# Reshaping a nanobody against ribosomal protein bS18

A phenylalanine, set in a loop between a tyrosine and an aspartate, was the landmark of this site. It belonged to small ribosomal subunit protein bS18 from the Microgenomates group, a target rich in arginine and lysine.

Target sequence: MEEVKTRSKKFCHFCKTRTEPRYFDMQSLRRHLSDRGRIVPKMRTGTCAKHQRIVGREIKRARHLAILPFTIRI

Starting nanobody: QVQLQESGGGLEQPGGSLRLSCATSGVSGGLLHVGWYRQAPGKQRELVATFLIREGPEYADFVEGRFTISRDNAKNTVYLQMNGLRPEDTAVYYCHAPLRSRYSPSPDHYWGQGTQVTVSS

A model of the two together, with the target as the first chain:
Amino acid sequence: MEEVKTRSKKFCHFCKTRTEPRYFDMQSLRRHLSDRGRIVPKMRTGTCAKHQRIVGREIKRARHLAILPFTIRI
Amino acid sequence: QVQLQESGGGLEQPGGSLRLSCATSGVSGGLLHVGWYRQAPGKQRELVATFLIREGPEYADFVEGRFTISRDNAKNTVYLQMNGLRPEDTAVYYCHAPLRSRYSPSPDHYWGQGTQVTVSS
């Protein structure tokens, strides 16, 4: 019996395409923000741990440069 | 009121050149950064290049060194010099500027009406 218990249906987009998250690429990074502007967890997008760290860094930089929104407070 | 107006599009041959202009108005102190997007028929709008005031120019990978974004602050104008044009560069090119909102954590996004670039053999 093959052991297939941890496979996700989603693969890391950046690994698959051999690309990196970039702070100036609004369309790419927006997929990693919720409607309220929170950074989406890696399990929701299938992003690997390495790229999730980079996404977080690049989103924070994009927020500072007024390219992406900050989290909307309640 | 912030306005962006593109110009400079047209018909060109493969390998040819065009220079697009984006005139900006309605922004005191100029824009923080201005970029170019394009949309081909049946495709989604995609980033081409952006000029970040403090970071300098950034380009999409498909540009491959063929385009150069630049800024003339005296004229409040951002340019996109397009060299080595290919048929796949055929699209409507849009100027884009995000600005901080005084009333929201979300930036305001401003778009021009677009200028058509057509590259045919």

Nothing here was measured experimentally; structures and binding effects were all computed. Numbering ran sequentially along each chain, without an antibody scheme. Each step changed the parent, the best design up to that point.

## Step 1: S106→M

The starting nanobody had no reliable pose on the target, so its residues, including S106 in CDR3, had no assignable contacts. Methionine there was computed to be unfavorable. The longer, greasier side chain left the pose unresolved.

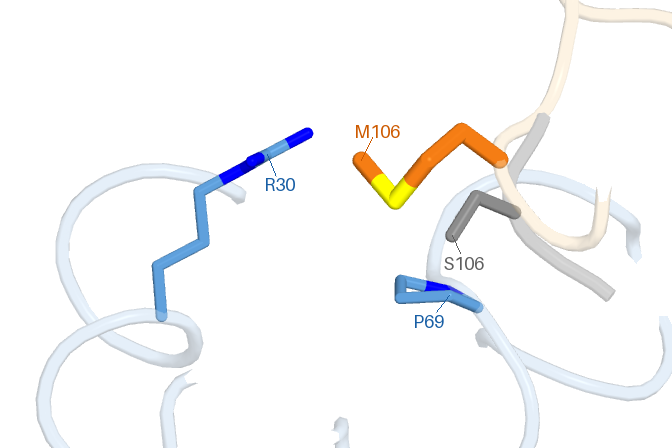
Binder S106→M near target R30 and P69, with the old side chain gray, the new one orange and target residues blue. These views use one predicted model apiece and draw its polar contacts as dashes; only those that persist from model to model count as bonds in the text.

## Step 2: R100→Q

Glutamine replaced R100 in CDR3, removing a positive charge. The change was computed to be unfavorable, suggesting that simply making the binder less basic was not enough for this basic target.

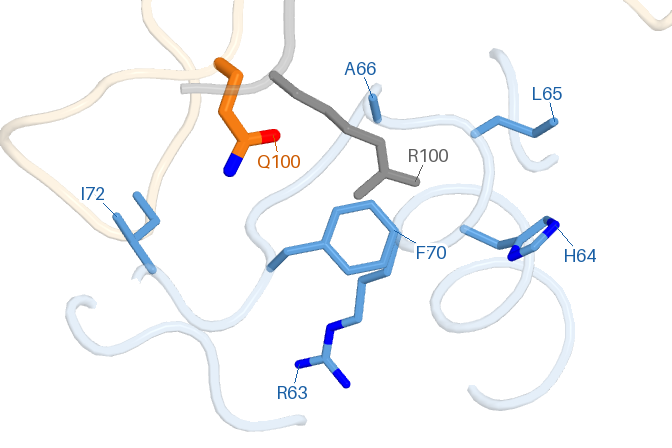
Binder R100→Q with target residues including R63, H64 and A66.

## Step 3: L52→T, P98→V and P107→A

L52 in CDR2 became a small, polar threonine, while CDR3 traded P98 for valine and P107 for alanine. Together they were computed to be unfavorable. Losing the prolines may have loosened the loop, but no change was tested separately.

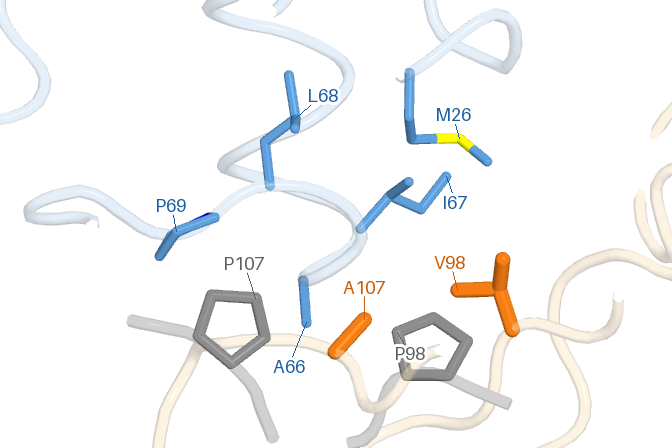
Binder P107→A and P98→V with target M26, I67 and P69.

## Step 4: S106→E

An acid in place of the binder's S106 was computed to be unfavorable. Glutamate can pair with arginine, but no dependable pose emerged to show such a partnership.

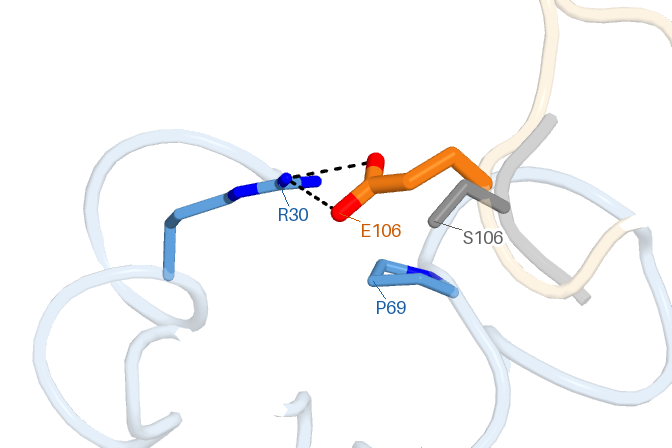
Binder S106→E near target R30 and P69.

## Step 5: L52→K

Lysine put a charge where CDR2 had the hydrophobic L52. The computed effect was unfavorable. As in step 3, a useful nonpolar surface may have been lost, though there were no contacts to confirm it.

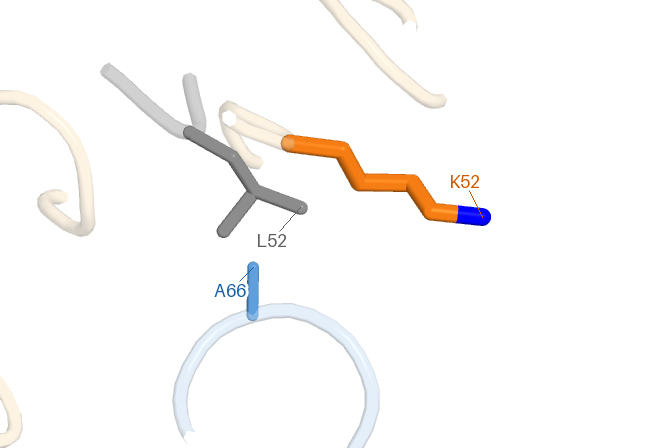
Binder L52→K near target A66, with the parent laid onto the new pose.

## Step 6: P98→K

Exchanging the rigid P98 of CDR3 for a flexible, charged lysine was computed to be unfavorable. With neither complex well defined, the cause stayed open.

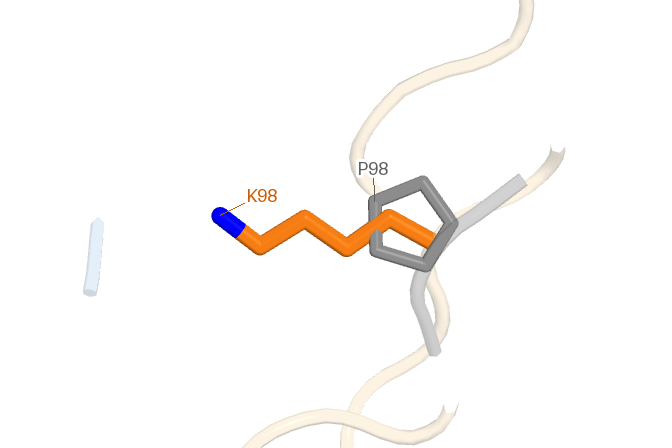
Binder P98→K, with the parent laid onto the new pose and no target residue near enough to draw.

## Step 7: E55→G, Y59→W and P107→Y

CDR2 lost the side chain of E55 and gained tryptophan for Y59, while tyrosine replaced P107 in CDR3. This set was computed to be unfavorable. The added aromatic bulk came without any settled placement on the target.

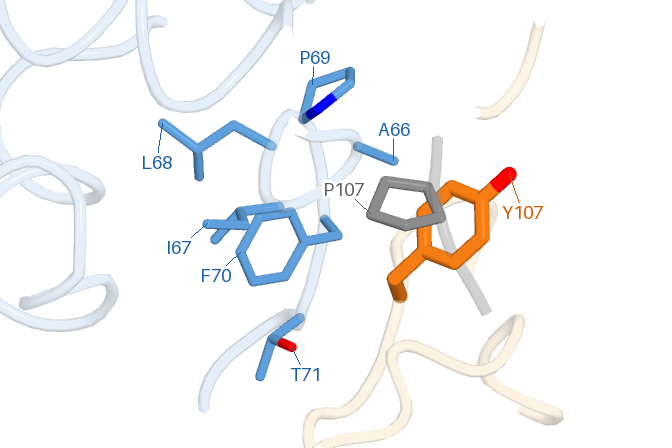
Binder P107→Y beside the target stretch from A66 to T71.

## Step 8: L32→F, Y59→L and P107→L

Phenylalanine replaced L32 in CDR1, and leucines replaced the binder's Y59 and P107. The combination was computed to be unfavorable. The pose remained uncertain, and the cost could not be traced to one position.

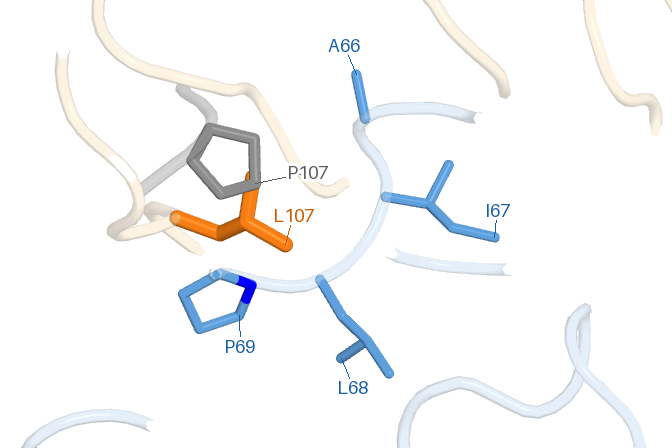
Binder P107→L beside target A66, I67, L68 and P69.

## Step 9: H33→F

In CDR1, H33 became phenylalanine, a larger ring unable to make histidine's hydrogen bonds. This was computed to be unfavorable. Bulk was a possible cause, but no trustworthy structure showed it.

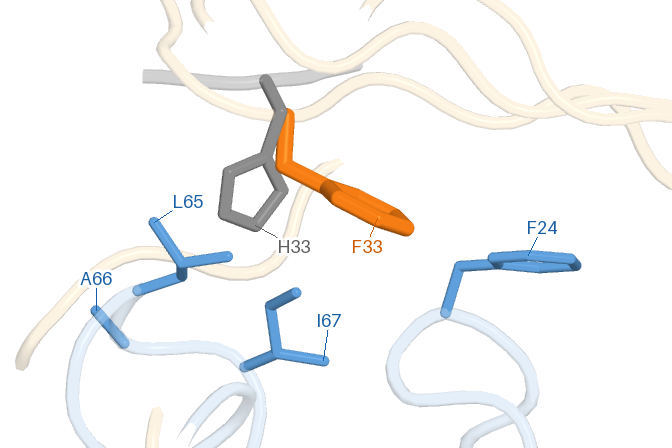
Binder H33→F with target F24, L65, A66 and I67.

## Step 10: H96→T, P98→Y and S106→V

CDR3 took threonine for H96, tyrosine for P98 and valine for S106. The result was computed to be about neutral, and the parent stayed. Without a clear pose, small effects could not be told from offsetting ones.

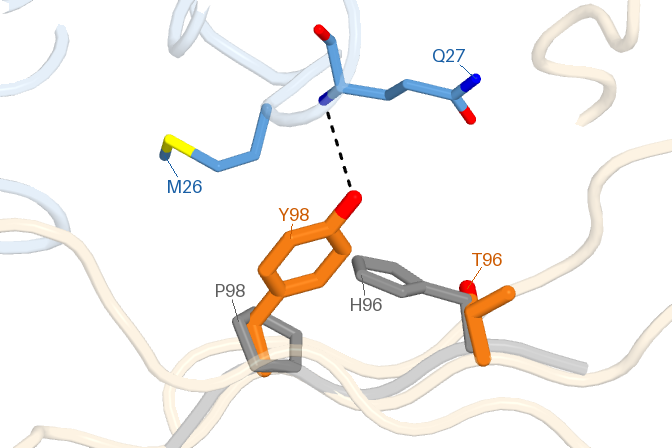
Binder P98→Y and H96→T near target M26 and Q27, with the parent laid onto the new pose.

## Step 11: E55→D, S106→W and H109→D

Aspartates replaced the binder's E55 and H109, and tryptophan replaced S106. These were computed to make little difference. The complex was still poorly defined, and the starting nanobody remained the parent.

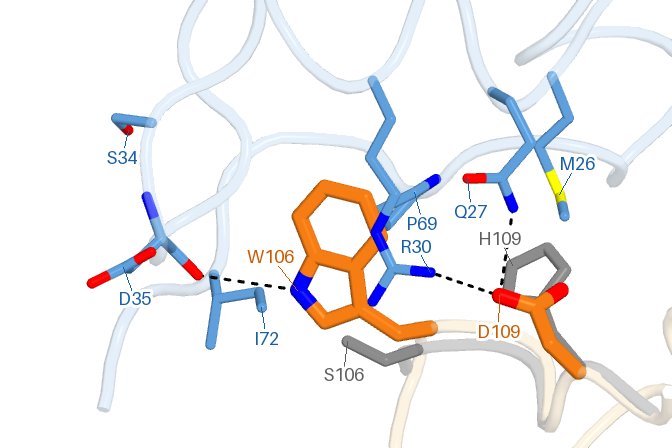
Binder S106→W and H109→D near target M26, R30 and P69, with the parent laid onto the new pose.

## Step 12: H109→E

H109 in CDR3, with no assignable partner, became glutamate. The change was computed to be favorable and was carried forward.

A defined pose appeared, in which E109 rested against target M26, hydrogen-bonded to Q27 and formed a salt bridge with R30. Glutamate probably suited this helical patch because its methylenes could meet methionine while its carboxylate reached the polar groups. The aspartate of step 11 may have been too short, although its companion changes clouded the comparison.

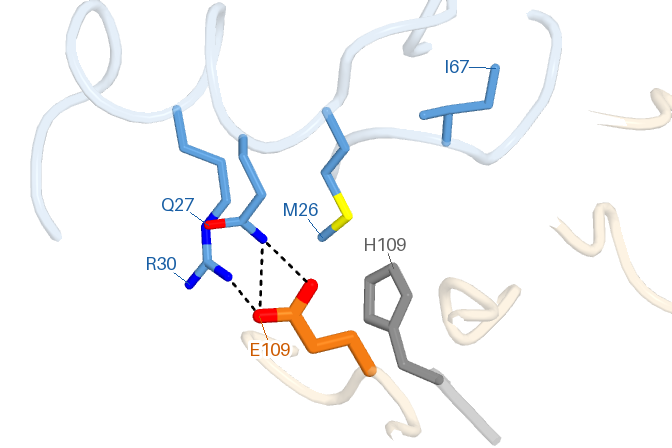
Binder H109→E with target M26, Q27, R30 and I67.

## Step 13: E58→D, L99→Y and E109→G

E58 in CDR2, which hydrogen-bonded to target Y23 and lay against F24, was shortened to aspartate. In CDR3, L99, with no lasting contact, became tyrosine, and E109, the partner of target M26, Q27 and R30, became glycine.

The set was computed to be strongly unfavorable, and the defined pose vanished. Trimming side chains at two separate patches plausibly did the damage, though the tyrosine could also have contributed.

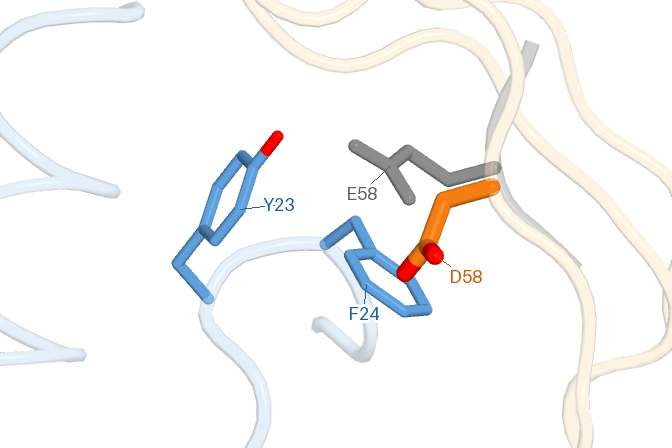
Binder E58→D near target Y23 and F24, with the variant laid onto the parent's pose.

## Step 14: H96→T, R100→V and P105→E

In the parent's CDR3, H96 touched target M26, R100 touched A66 and P105 touched I72. Replacing them with threonine, valine and glutamate, respectively, was computed to be unfavorable. The variant could not be placed reliably, perhaps because packing along the loop had been disturbed.

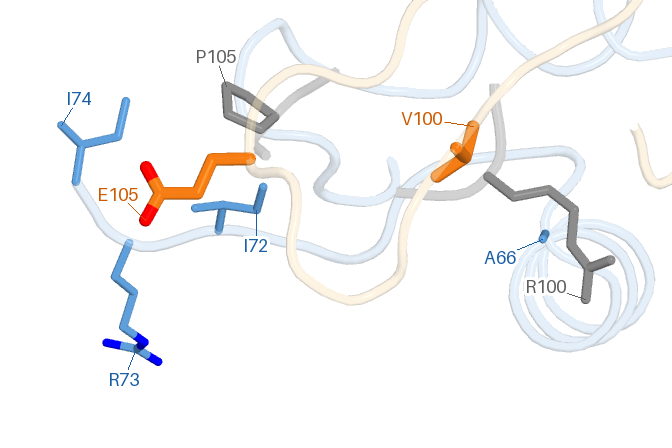
Binder P105→E and R100→V near target A66 and I72, with the variant laid onto the parent's pose.

## Step 15: E58→K

Lysine reversed the charge of the binder's E58, beside target Y23 and F24. The reversal was computed to be favorable, and this design became the parent.

K58 kept the packing against F24, while the hydrogen bond to Y23 passed to the binder's E55, which also settled against that ring and left target L65. An acid was evidently unnecessary at position 58. A long, flexible chain along F24 may have mattered more, with the gain perhaps coming from the rearranged E55.

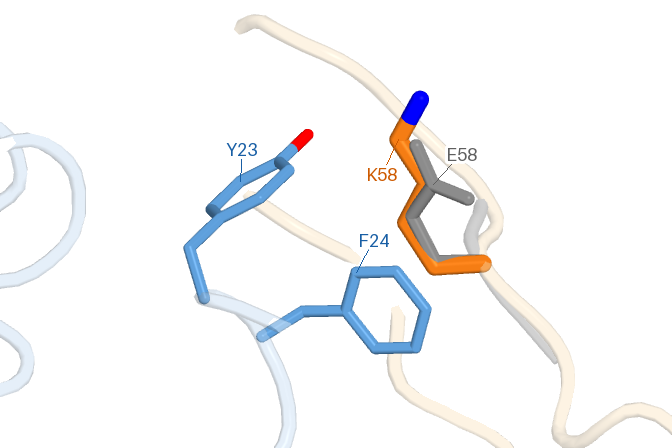
Binder E58→K beside target Y23 and F24.

## Step 16: K58→Y

The binder's K58, lying against target F24, became tyrosine. This was computed to be strongly unfavorable, and no reliable pose survived. Aromatic rings often pack well together, but this position seemingly needed the pliability of lysine or glutamate.

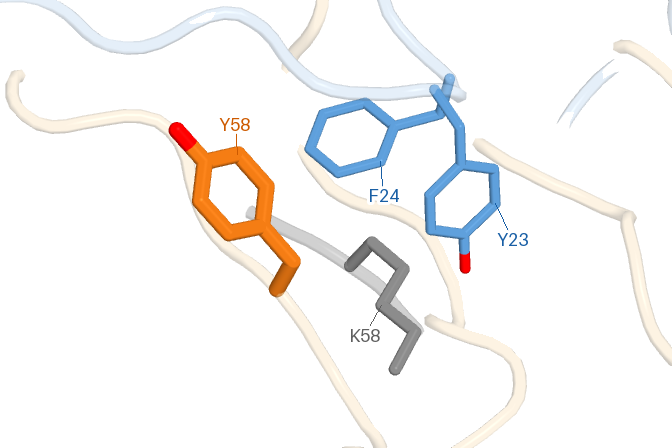
Binder K58→Y beside target Y23 and F24.

## Step 17: S106→M

The binder's S106, which had no steady partner in the current parent, again became methionine. The effect was computed to be roughly neutral, so serine stayed.

The pose shifted, and M106 packed against target R30, L33, D35 and P69. Binder P105 reached target R36, while binder P107 met M26 and made a backbone hydrogen bond to R30. However, the binder's H33 lost its hydrogen bond to the backbone of target L65. The costs of moving may have offset the added contacts.

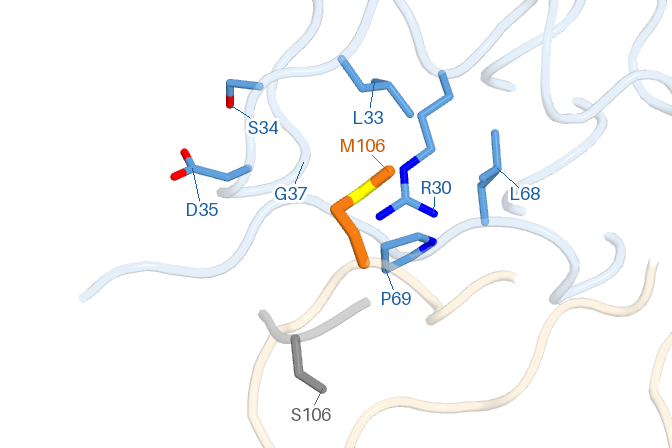
Binder S106→M among target R30, L33, D35 and P69, with the parent laid onto the new pose.

## Step 18: H33→A, D108→Y and E109→H

Alanine replaced the binder's H33, which hydrogen-bonded to the backbone of target L65 and touched I67. Tyrosine replaced D108, salt-bridged to target R30, and histidine returned in place of E109, which engaged M26, Q27 and R30. Together these were computed to be favorable and were kept.

In the shifted pose, A33 only grazed target M26 and Y108 had no stable contact. H109 packed against M26 and R30 and hydrogen-bonded to Q27. Binder L32 gained target A66 and I67, and binder E55 regained L65. The smaller alanine may have let CDR1 settle onto this hydrophobic patch, outweighing the lost salt bridges, but no variant isolated it.

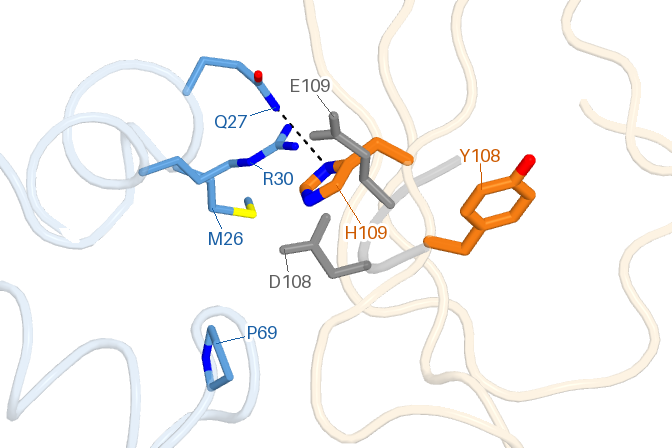
Binder E109→H and D108→Y with target M26, Q27, R30 and P69.

## The design carrying H33→A, E58→K and D108→Y

The best design came from step 18 and was computed to be far more favorable than the start, with moderate confidence in its interface. H109→E had served along the way but was reversed.

Final sequence: QVQLQESGGGLEQPGGSLRLSCATSGVSGGLLAVGWYRQAPGKQRELVATFLIREGPKYADFVEGRFTISRDNAKNTVYLQMNGLRPEDTAVYYCHAPLRSRYSPSPYHYWGQGTQVTVSS

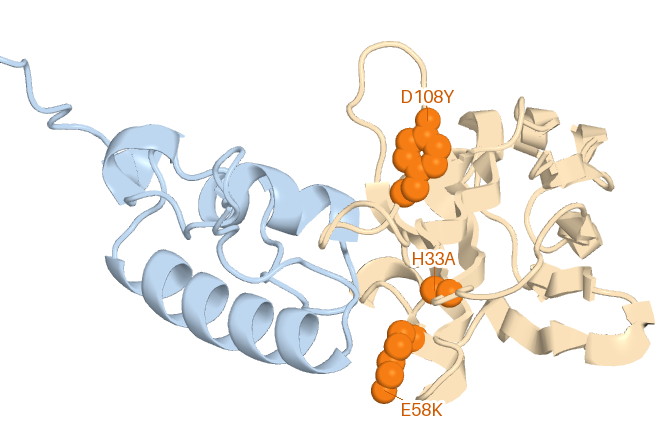
The whole complex, with the target pale blue, the binder pale orange and side chains differing from the start as orange spheres.

## What this target wanted from a binder

The predictions favored aliphatic surface around target F24, supplied by the binder's L47, T50, L52 and a long, flexible K58. Polar partners ringed it: binder E55 and K58 hydrogen-bonded to target Y23, while binder E55 and D61 formed salt bridges with R61 and R22, respectively.

At target M26 and Q27, the models favored side chains that could both pack and hydrogen-bond, namely the binder's Y37, H96 and either histidine or glutamate at 109, supported by P98 and W111. Target A66, I67, P69 and I72 were covered by the compact, mostly nonpolar L32, P105, S106 and P107. Many of these roles rested on the modelled pose alone.

The predictions argued against tyrosine at binder position 58 and, in the starting nanobody, against phenylalanine at 33, lysine at 52 or 98, and glutamine at 100. Every combination replacing P107 also fared worse. Extra contacts and salt bridges were unreliable guides by themselves; predicted binding appeared to depend more on fitting the aromatic loop, the helix and the hydrophobic patch at once.